How does a small protein hold on to a surface that mixes grease with charge? This site on large ribosomal subunit protein bL28 offers strands bearing hydrophobic side chains and arginines, flanked by loops and a helix with acidic groups and exposed backbone. A binder has to cover the nonpolar parts while giving the polar ones partners to replace the water they lose.

The target sequence: MSRSCELTGKGVQSGNNVSHANNKTKRKFLPNLCNVTLISDALGQRFRLRVSAAALRSVEHRGGLDAFLLKADENELSMRARLLRRQIVKKAAEAA

Our starting design, a 64-residue minibinder with two helices joined by a long loop: PADAGMSDAALERRTRRAMRRAVEDEAEAGPENVYVVIPRSASPRARRLYRRYFREFRRERRQQ

In silico complex, binder last:
Amino acid sequence: MSRSCELTGKGVQSGNNVSHANNKTKRKFLPNLCNVTLISDALGQRFRLRVSAAALRSVEHRGGLDAFLLKADENELSMRARLLRRQIVKKAAEAA
Amino acid sequence: PADAGMSDAALERRTRRAMRRAVEDEAEAGPENVYVVIPRSASPRARRLYRRYFREFRRERRQQ
């Protein structure tokens, strides 16, 4: 279970943006996370991931999970996303 | 493209398998909580197969 996006690693930032407002009258909404099924055409597999709306928009904008992972900067990716990218690269190399 | 050099039969099996599992995820989690994203970066042929199987498996699920 994760309170953070499985693609970017971003989640609720506790103790910073609410430092002075951690009281009973000021409530913060948790980041919106969506459960989605993304298909990796390179791997021929589907992946069920919990992702932020921002990450999902990026995936759709770039044309899918594979394109998102290959174009993303490494430091923008969660550990799980880095492992998925590595699998895709490995699969492409084996098919060559 | 990922399907370069892949036979028609192999591509059909691969896309069909991936889409079957994706639709199973949707059924298990409920339509409000999971949806399927078909990759636009896939070849036109693969995308047509993904869309065809998506419709086909959702129709089968509704009839069960």
């Amino acid at each position: 279970m994760s309170r953070s996006c499985e693609l970017t690693g971003k989640g609720v930032q506790s103790g910073n943006n609410v430092s002075h407002a951690n009281n009973k009258t000021k409530r913060k909404f948790l980041p919106n996370l969506c459960n989605v099924t993304l298909i990796s055409d390179a791997l021929g597999q589907r992946f069920r991931l919990r992702v932020s709306a921002a990450a999902l928009r990026s995936v759709e904008h770039r044309g899918g999970l594979d394109a998102f992972l290959l174009k993303a900067d490494e430091n923008e990716l969660s550990m799980r996303a880095r492992l998925l990218r590595r699998q895709i690269v490995k699969k492409a190399a084996e098919a060559a | 493209p990922a399907d370069a050099g892949m036979s028609d039969a192999a591509l059909e099996r691969r896309t069909r398998r991936a889409m079957r599992r994706a639709v199973e995820d949707e059924a298990e989690a409920g339509p409000e909580n999971v949806y399927v994203v078909i990759p636009r970066s896939a070849s036109p042929r693969a995308r047509r197969l993904y869309r065809r199987y998506f419709r086909e498996f959702r129709r089968e699920r509704r009839q069960q």

All structures here are computed, and every effect on binding is an estimate that no experiment has tested. Each variant is compared with the incumbent, the best design so far.

Q: What happens with Asp25Lys/Arg40Glu, which reverses one charge in the binder's first helix and another in its loop?

A: Predicted affinity is far lower. Binder Asp25 hydrogen-bonds to target Thr37 and forms a salt bridge with target Arg46, while binder Arg40 pairs its backbone with target Gly63. The variant cannot be placed reliably. Repulsion between lysine and the target's arginines is plausible, but either swap could be responsible.

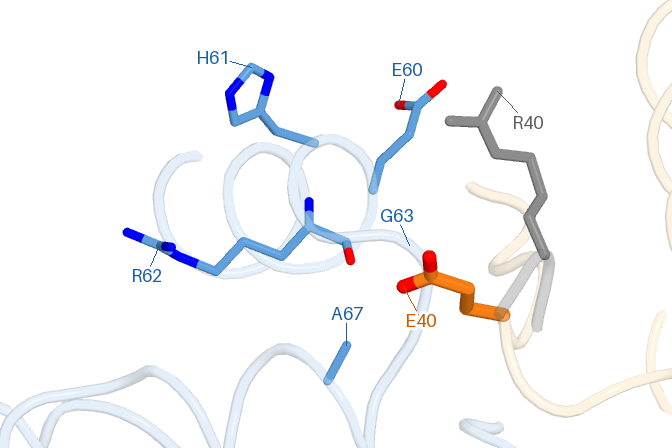
Arg40Glu is shown with the old side chain in gray, the new one in orange and target residues, including Glu60, His61, Arg62 and Gly63, in blue. Only one of the repeated predictions is pictured each time, with dashes for its possible hydrogen bonds; the discussion ignores those that don't recur across predictions.

Q: What does one extra carbon in the loop, Val37Ile, do?

A: It is predicted to be about neutral, so the starting design stays. Like valine, isoleucine makes a backbone hydrogen bond with target Thr37 and rests against target Leu38. It also reaches target Leu56, but an added contact need not be an advantage.

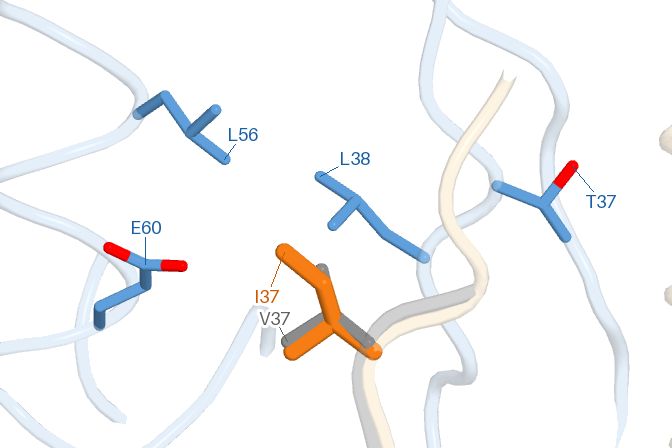
Val37Ile is shown beside target Thr37, Leu38, Leu56 and Glu60.

Q: How does Ala42Asn, farther along the loop, fare?

A: This variant is expected to be a much weaker binder. The alanine's methyl group lies against target Asp41. A larger, polar amide may fit poorly there, though the new complex is too uncertain to show it.

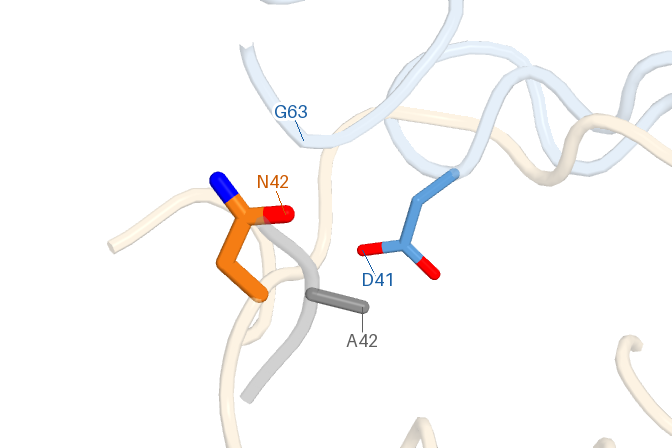
Ala42Asn is overlaid on the incumbent's pose near target Asp41 and Gly63.

Q: Suppose we put an aromatic ring in the first helix, with Arg14Trp?

A: The swap is predicted to be strongly deleterious. Binder Arg14 donates a hydrogen bond to the backbone of target Asp41 and touches target Gly44. No dependable arrangement emerges with tryptophan, whose rigid ring probably cannot reproduce arginine's flexible, polar reach.

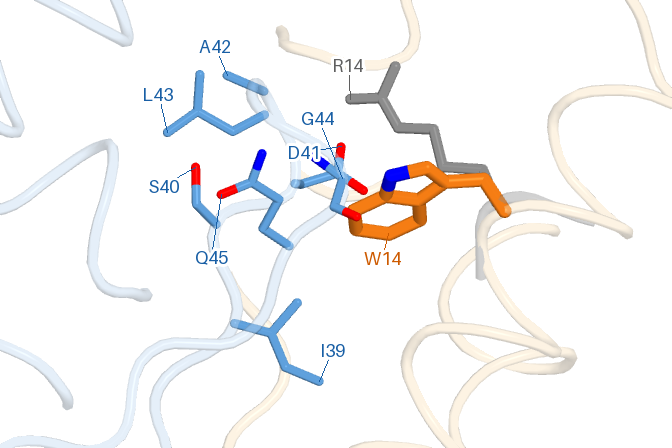
Arg14Trp is superimposed on the incumbent's pose beside target residues Ile39 through Gln45.

Q: And Ser41His, in the loop?

A: Predicted affinity is much lower. Binder Ser41 hydrogen-bonds to the backbone of target Gly63 through both its own backbone and its hydroxyl. Histidine may be too bulky for so close an approach, but its placement is unresolved.

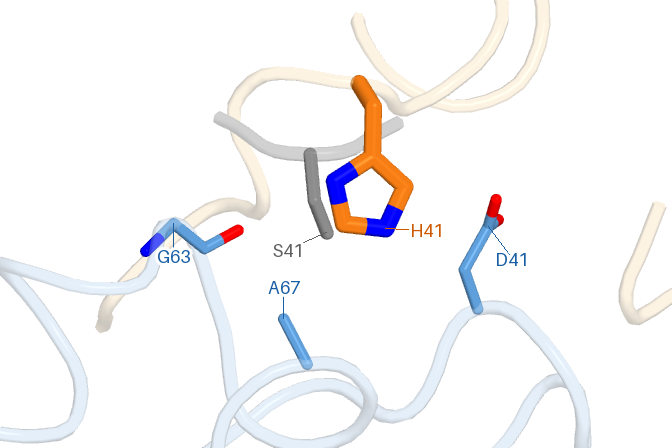
Ser41His appears with target Asp41, Gly63 and Ala67.

Q: What about changing the first helix and the loop together, with Asp25Ser/Pro39Ile?

A: A far weaker binder is expected, with no clear docking arrangement. Serine lacks the charge that pairs binder Asp25 with target Arg46, and isoleucine lacks the backbone constraint of binder Pro39, which sits against target Ile39. We cannot separate the two effects.

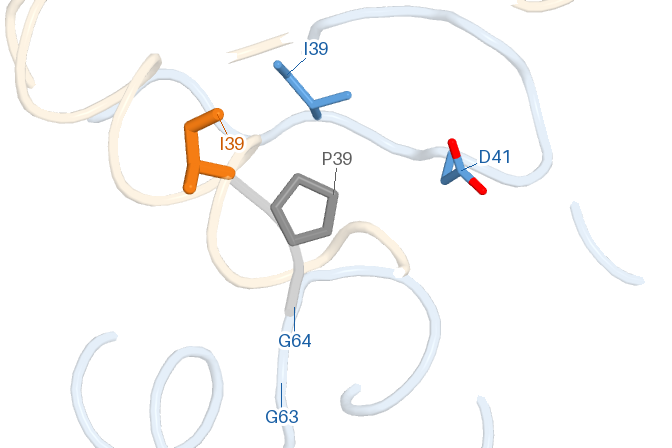
Pro39Ile is laid onto the incumbent's pose near target Ile39, Asp41, Gly63 and Gly64.

Q: Tyr35Lys trades a ring in the loop for a positive charge. Which way does it go?

A: Predicted affinity is far higher, and this variant becomes the incumbent. The tyrosine lies against target Val36 and Leu56. Lysine gives up that packing, keeps the backbone hydrogen bond to target Thr37, adds another to target Asn35 and forms a salt bridge with target Glu60. Binder Ser41 also settles against target Gly63. Charge pairing and fuller backbone pairing along the strand plausibly outweigh the lost ring.

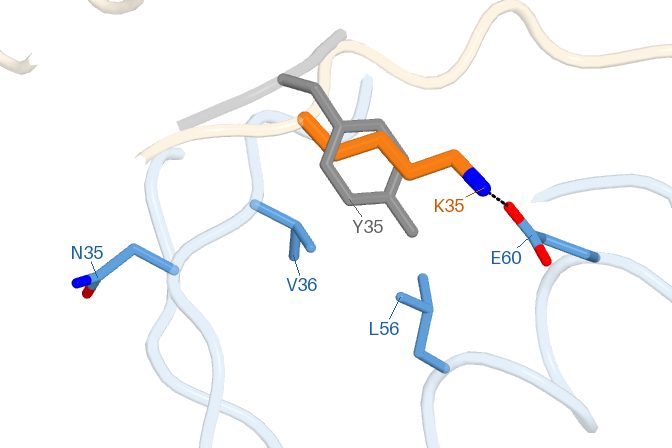
Tyr35Lys is shown among target Asn35, Val36, Leu56 and Glu60.

Q: With Lys35 carried forward, what follows from Pro39Phe/Ala46Lys, in the loop and second helix?

A: The pair is predicted to be highly deleterious. Binder Pro39 contacts target Ile39, whereas binder Ala46 only grazes target Asp41. A lysine near that aspartate might look attractive, but there is no trustworthy model of the complex to support a salt bridge. Added bulk at either position could be the trouble.

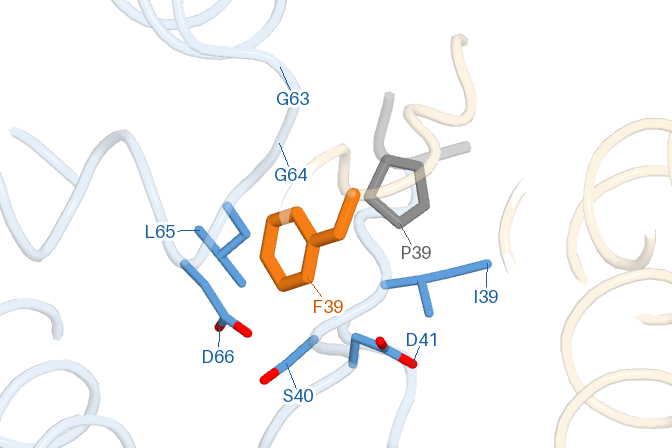
Pro39Phe appears with target Ile39 through Asp41 and Gly63 through Asp66.

Q: What if Val37Ile returns with a swap near the end of the second helix, as Val37Ile/Arg61Leu?

A: This variant is expected to be a stronger binder, and both swaps are kept. Binder Ile37 now leans on target Glu60, giving up valine's contacts with target Thr37 and Leu38. Binder position 61 has no persistent target contact as either arginine or leucine.

The interface also shifts elsewhere. Binder Lys35 loses its backbone bonds to target Asn35 and Thr37, and binder Val34 leaves target Val36. Meanwhile, binder Asp25 gains packing against target Thr37, and binder Glu26 gains a hydrogen bond to that threonine and a salt bridge with target Arg48. The first helix seems to take over work from the loop. Since Val37Ile has been tried alone only with Tyr35 present, neither swap can claim the credit.

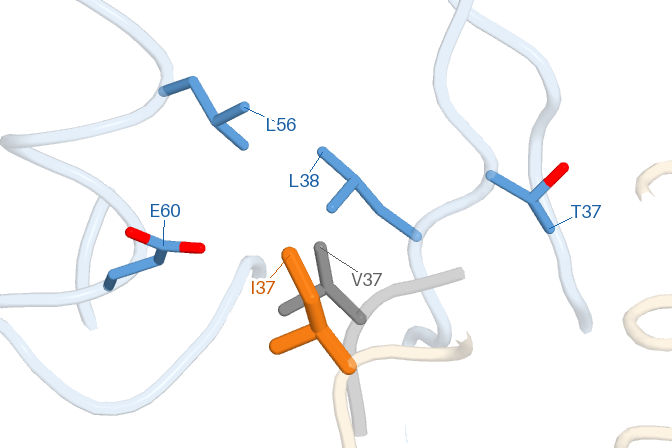
Val37Ile is drawn with target Thr37, Leu38, Leu56 and Glu60.

Q: How do two more acids in the first helix, Arg21Glu/Ala22Glu, affect things?

A: They leave predicted affinity far lower. Binder Arg21 and Ala22 both lie against target Arg46, and the alanine also meets target Ile39. Glutamates might complement the arginine, yet no convincing complex results. One possibility is that position 22 is too confined and greasy for a carboxylate, though losing Arg21 may matter too.

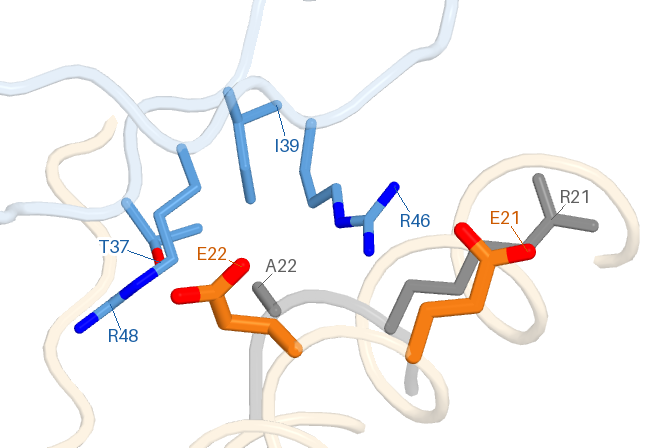
Arg21Glu/Ala22Glu is overlaid on the incumbent's pose by target Thr37, Ile39, Arg46 and Arg48.

Q: What do you expect from Val36Ile, in the binder's loop?

A: The swap is predicted to be beneficial and joins the incumbent. Both valine and isoleucine touch target Ile39, so the visible changes lie elsewhere. Binder Met19 gains contact with target Ile39, and binder Pro39 with target Asp41. Binder Arg40 loses a hydrogen bond to the backbone of target Glu60, and binder Ser41 loses its backbone pairing with target Gly63. Fuller hydrophobic packing may more than repay those bonds.

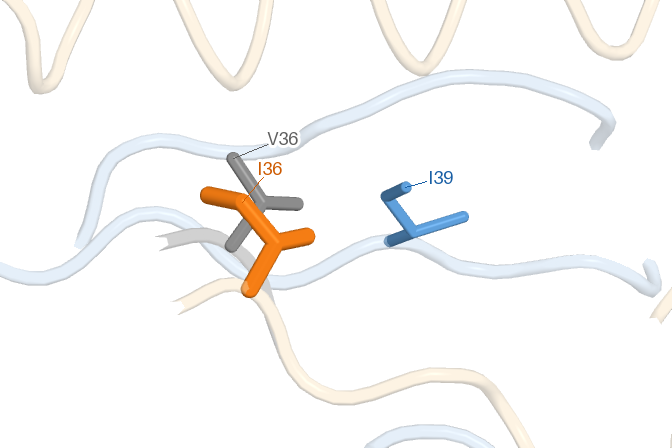
Val36Ile is shown next to target Ile39.

Q: In the second helix, what is the effect of Tyr50Leu?

A: We expect a much weaker binder. Binder Tyr50 covers target Ile39 and Asp41 and hydrogen-bonds to the aspartate. The variant's binding geometry is uncertain, but leucine is shorter and has no hydroxyl, so it probably cannot serve both neighbors.

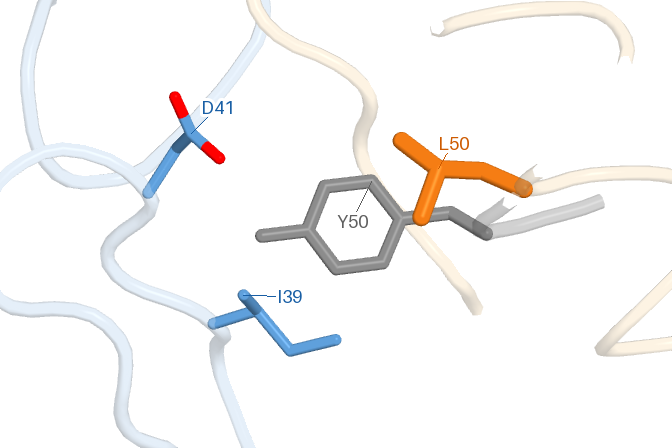
Tyr50Leu is placed on the incumbent's pose beside target Ile39 and Asp41.

Q: What comes of Arg14His/Asp25Met, three turns apart on the first helix?

A: Predicted affinity is sharply lower, and the model finds no settled fit. In the incumbent, Arg14 bonds to the backbone of target Asp41 and Ala42, while Asp25 engages target Thr37, Arg46 and Arg48. Histidine has less reach and methionine cannot form a salt bridge, so either or both may contribute.

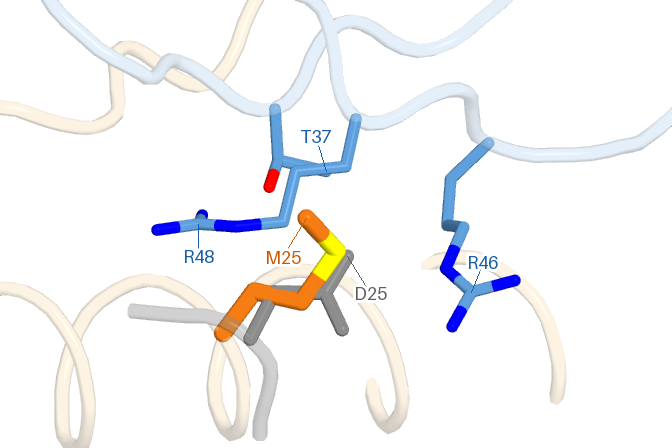
Asp25Met is superimposed on the incumbent's pose with target Thr37, Arg46 and Arg48.

Q: And Arg14Phe/Ala18Ser, on the same helix?

A: Together they are predicted to be severely deleterious. Phenylalanine cannot supply arginine's side-chain hydrogen bonds, and serine adds a hydroxyl where binder Ala18 meets target Gln45. The new contacts cannot be read reliably. The result echoes Arg14Trp, without clearing the serine.

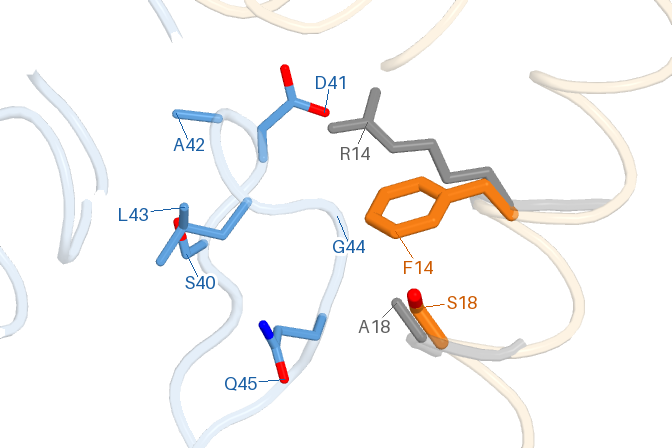
Arg14Phe/Ala18Ser is laid onto the incumbent's pose along target Ser40 through Gln45.

Q: How does a nonpolar choice at loop position 42, Ala42Val, compare?

A: Its predicted affinity is far lower than the incumbent's. Alanine touches target Asp41, whereas valine leaves the docking in doubt. Since polar asparagine and nonpolar valine both fare badly, limited room or backbone preference is a likelier explanation than polarity.

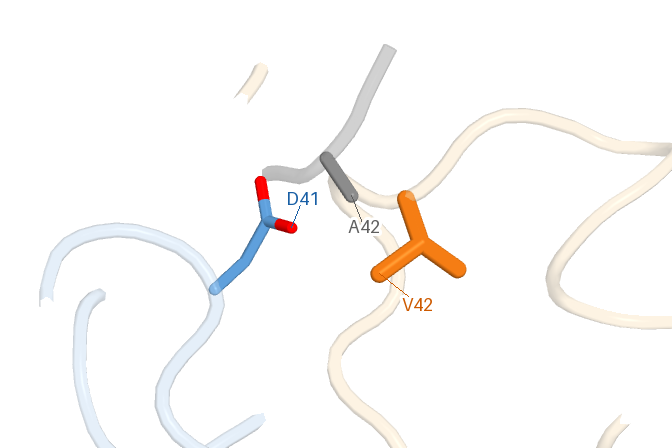
Ala42Val appears beside target Asp41.

Q: What does Pro39Trp do as a single swap in the loop?

A: It is expected to make a far weaker binder, with no well-defined complex. Binder Pro39 now nestles against target Ile39 and Asp41. This variant isolates the position and suggests that proline's compact shape or rigidity matters, consistent with the pairs containing isoleucine and phenylalanine.

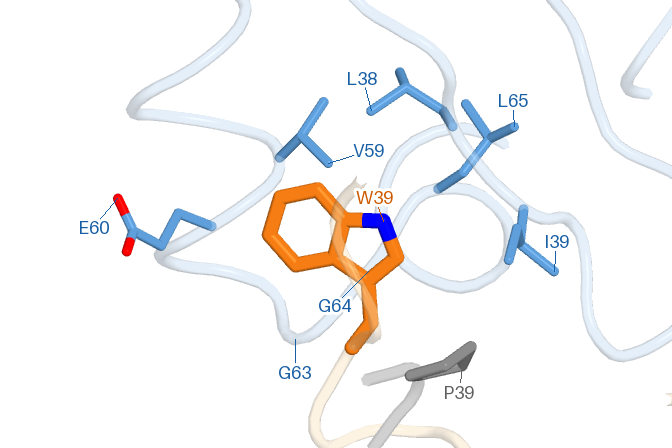
Pro39Trp is shown with target residues including Leu38, Ile39, Val59, Glu60 and Gly63.

Q: Where does Ala18Met/Arg40Val, in the first helix and the loop, take us?

A: Predicted affinity is much lower. Binder Met18 keeps alanine's contact with target Gln45 and extends to target Ile39, Gly44 and Arg46. Binder Val40 retains the contacts with target Gly63 but loses arginine's hydrogen bond to the backbone of target His61. Binder Met19, Ala22 and Asp25 lose their packing against target Ile39, Arg46 and Arg48, respectively. Methionine may wedge the helix away, although the loop swap could also be costly.

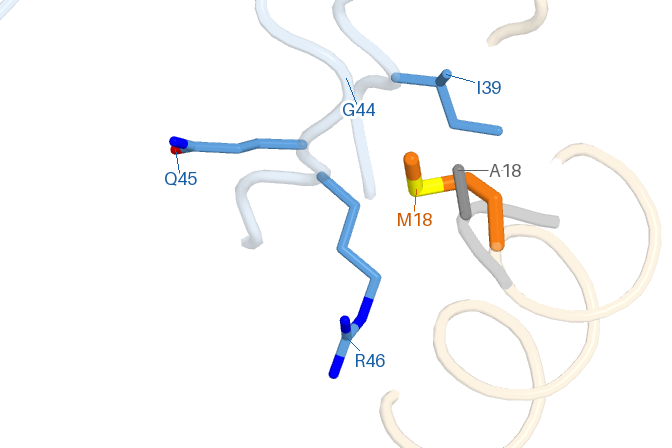
Ala18Met is drawn among target Ile39, Gly44, Gln45 and Arg46.

Q: What about methionine one turn along, Ala22Met?

A: This swap is predicted to be strongly deleterious. Binder Ala22 fits against target Ile39 and Arg46, and the variant has no reliable placement. Crowding would explain this result and would also fit the variant with glutamate here.

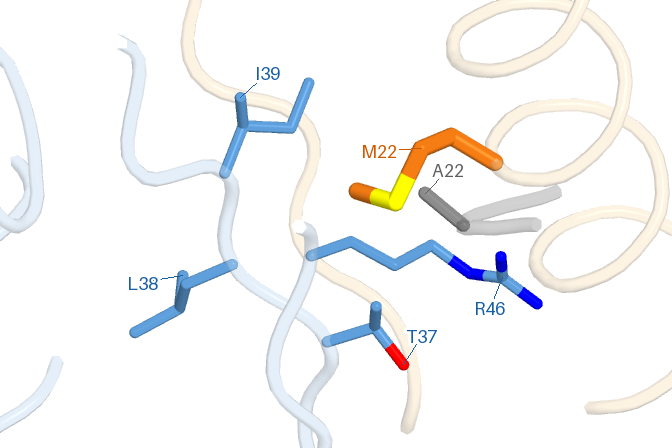
Ala22Met appears with target Thr37, Leu38, Ile39 and Arg46.

The best design overall carries Tyr35Lys/Val36Ile/Val37Ile/Arg61Leu. Its predicted affinity is far higher than the starting design's, and its interface is modelled with confidence.

Its sequence: PADAGMSDAALERRTRRAMRRAVEDEAEAGPENVKIIIPRSASPRARRLYRRYFREFRRELRQQ

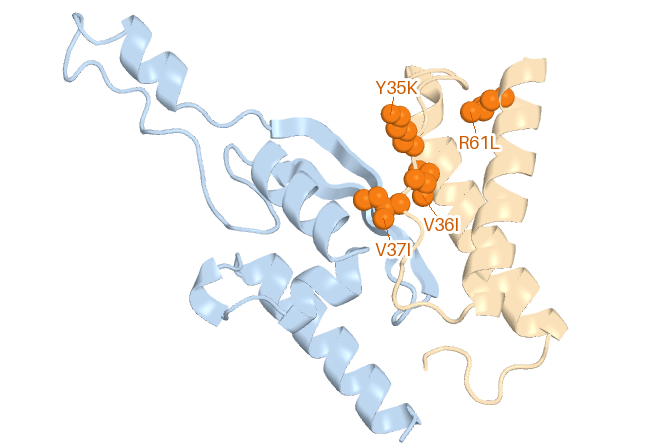
The final complex shows the target in pale blue and the binder in pale orange, with side chains that differ from the start as orange spheres.

So what does this target want? The predictions favor a hydrophobic collar around target Ile39, built from binder Met19, Ala22, Ile36, Pro39 and Tyr50, with polar partners around it. Binder Asp25 and Glu26 supply acids for target Thr37, Arg46 and Arg48. Binder Arg14 and Arg40 offer long hydrogen-bond donors to the target's backbone, and the hydroxyl of binder Tyr50 meets target Asp41.

In the binder's loop, they favor lysine over tyrosine at position 35, although its salt bridge is not among the final design's steady contacts. Binder Ile37, against target Glu60, is supported only in combination with Leu61.

They disfavor enlarging binder Ala22 or Ala42, putting histidine at Ser41, and the replacements tried for Arg14, Pro39 and Tyr50. Caution about changing binder Ala18, Asp25 or Arg40 rests on paired swaps alone. Overall, the models prefer small side chains where the two proteins come close, and a hydrogen-bonding partner for the polar groups that the binder covers.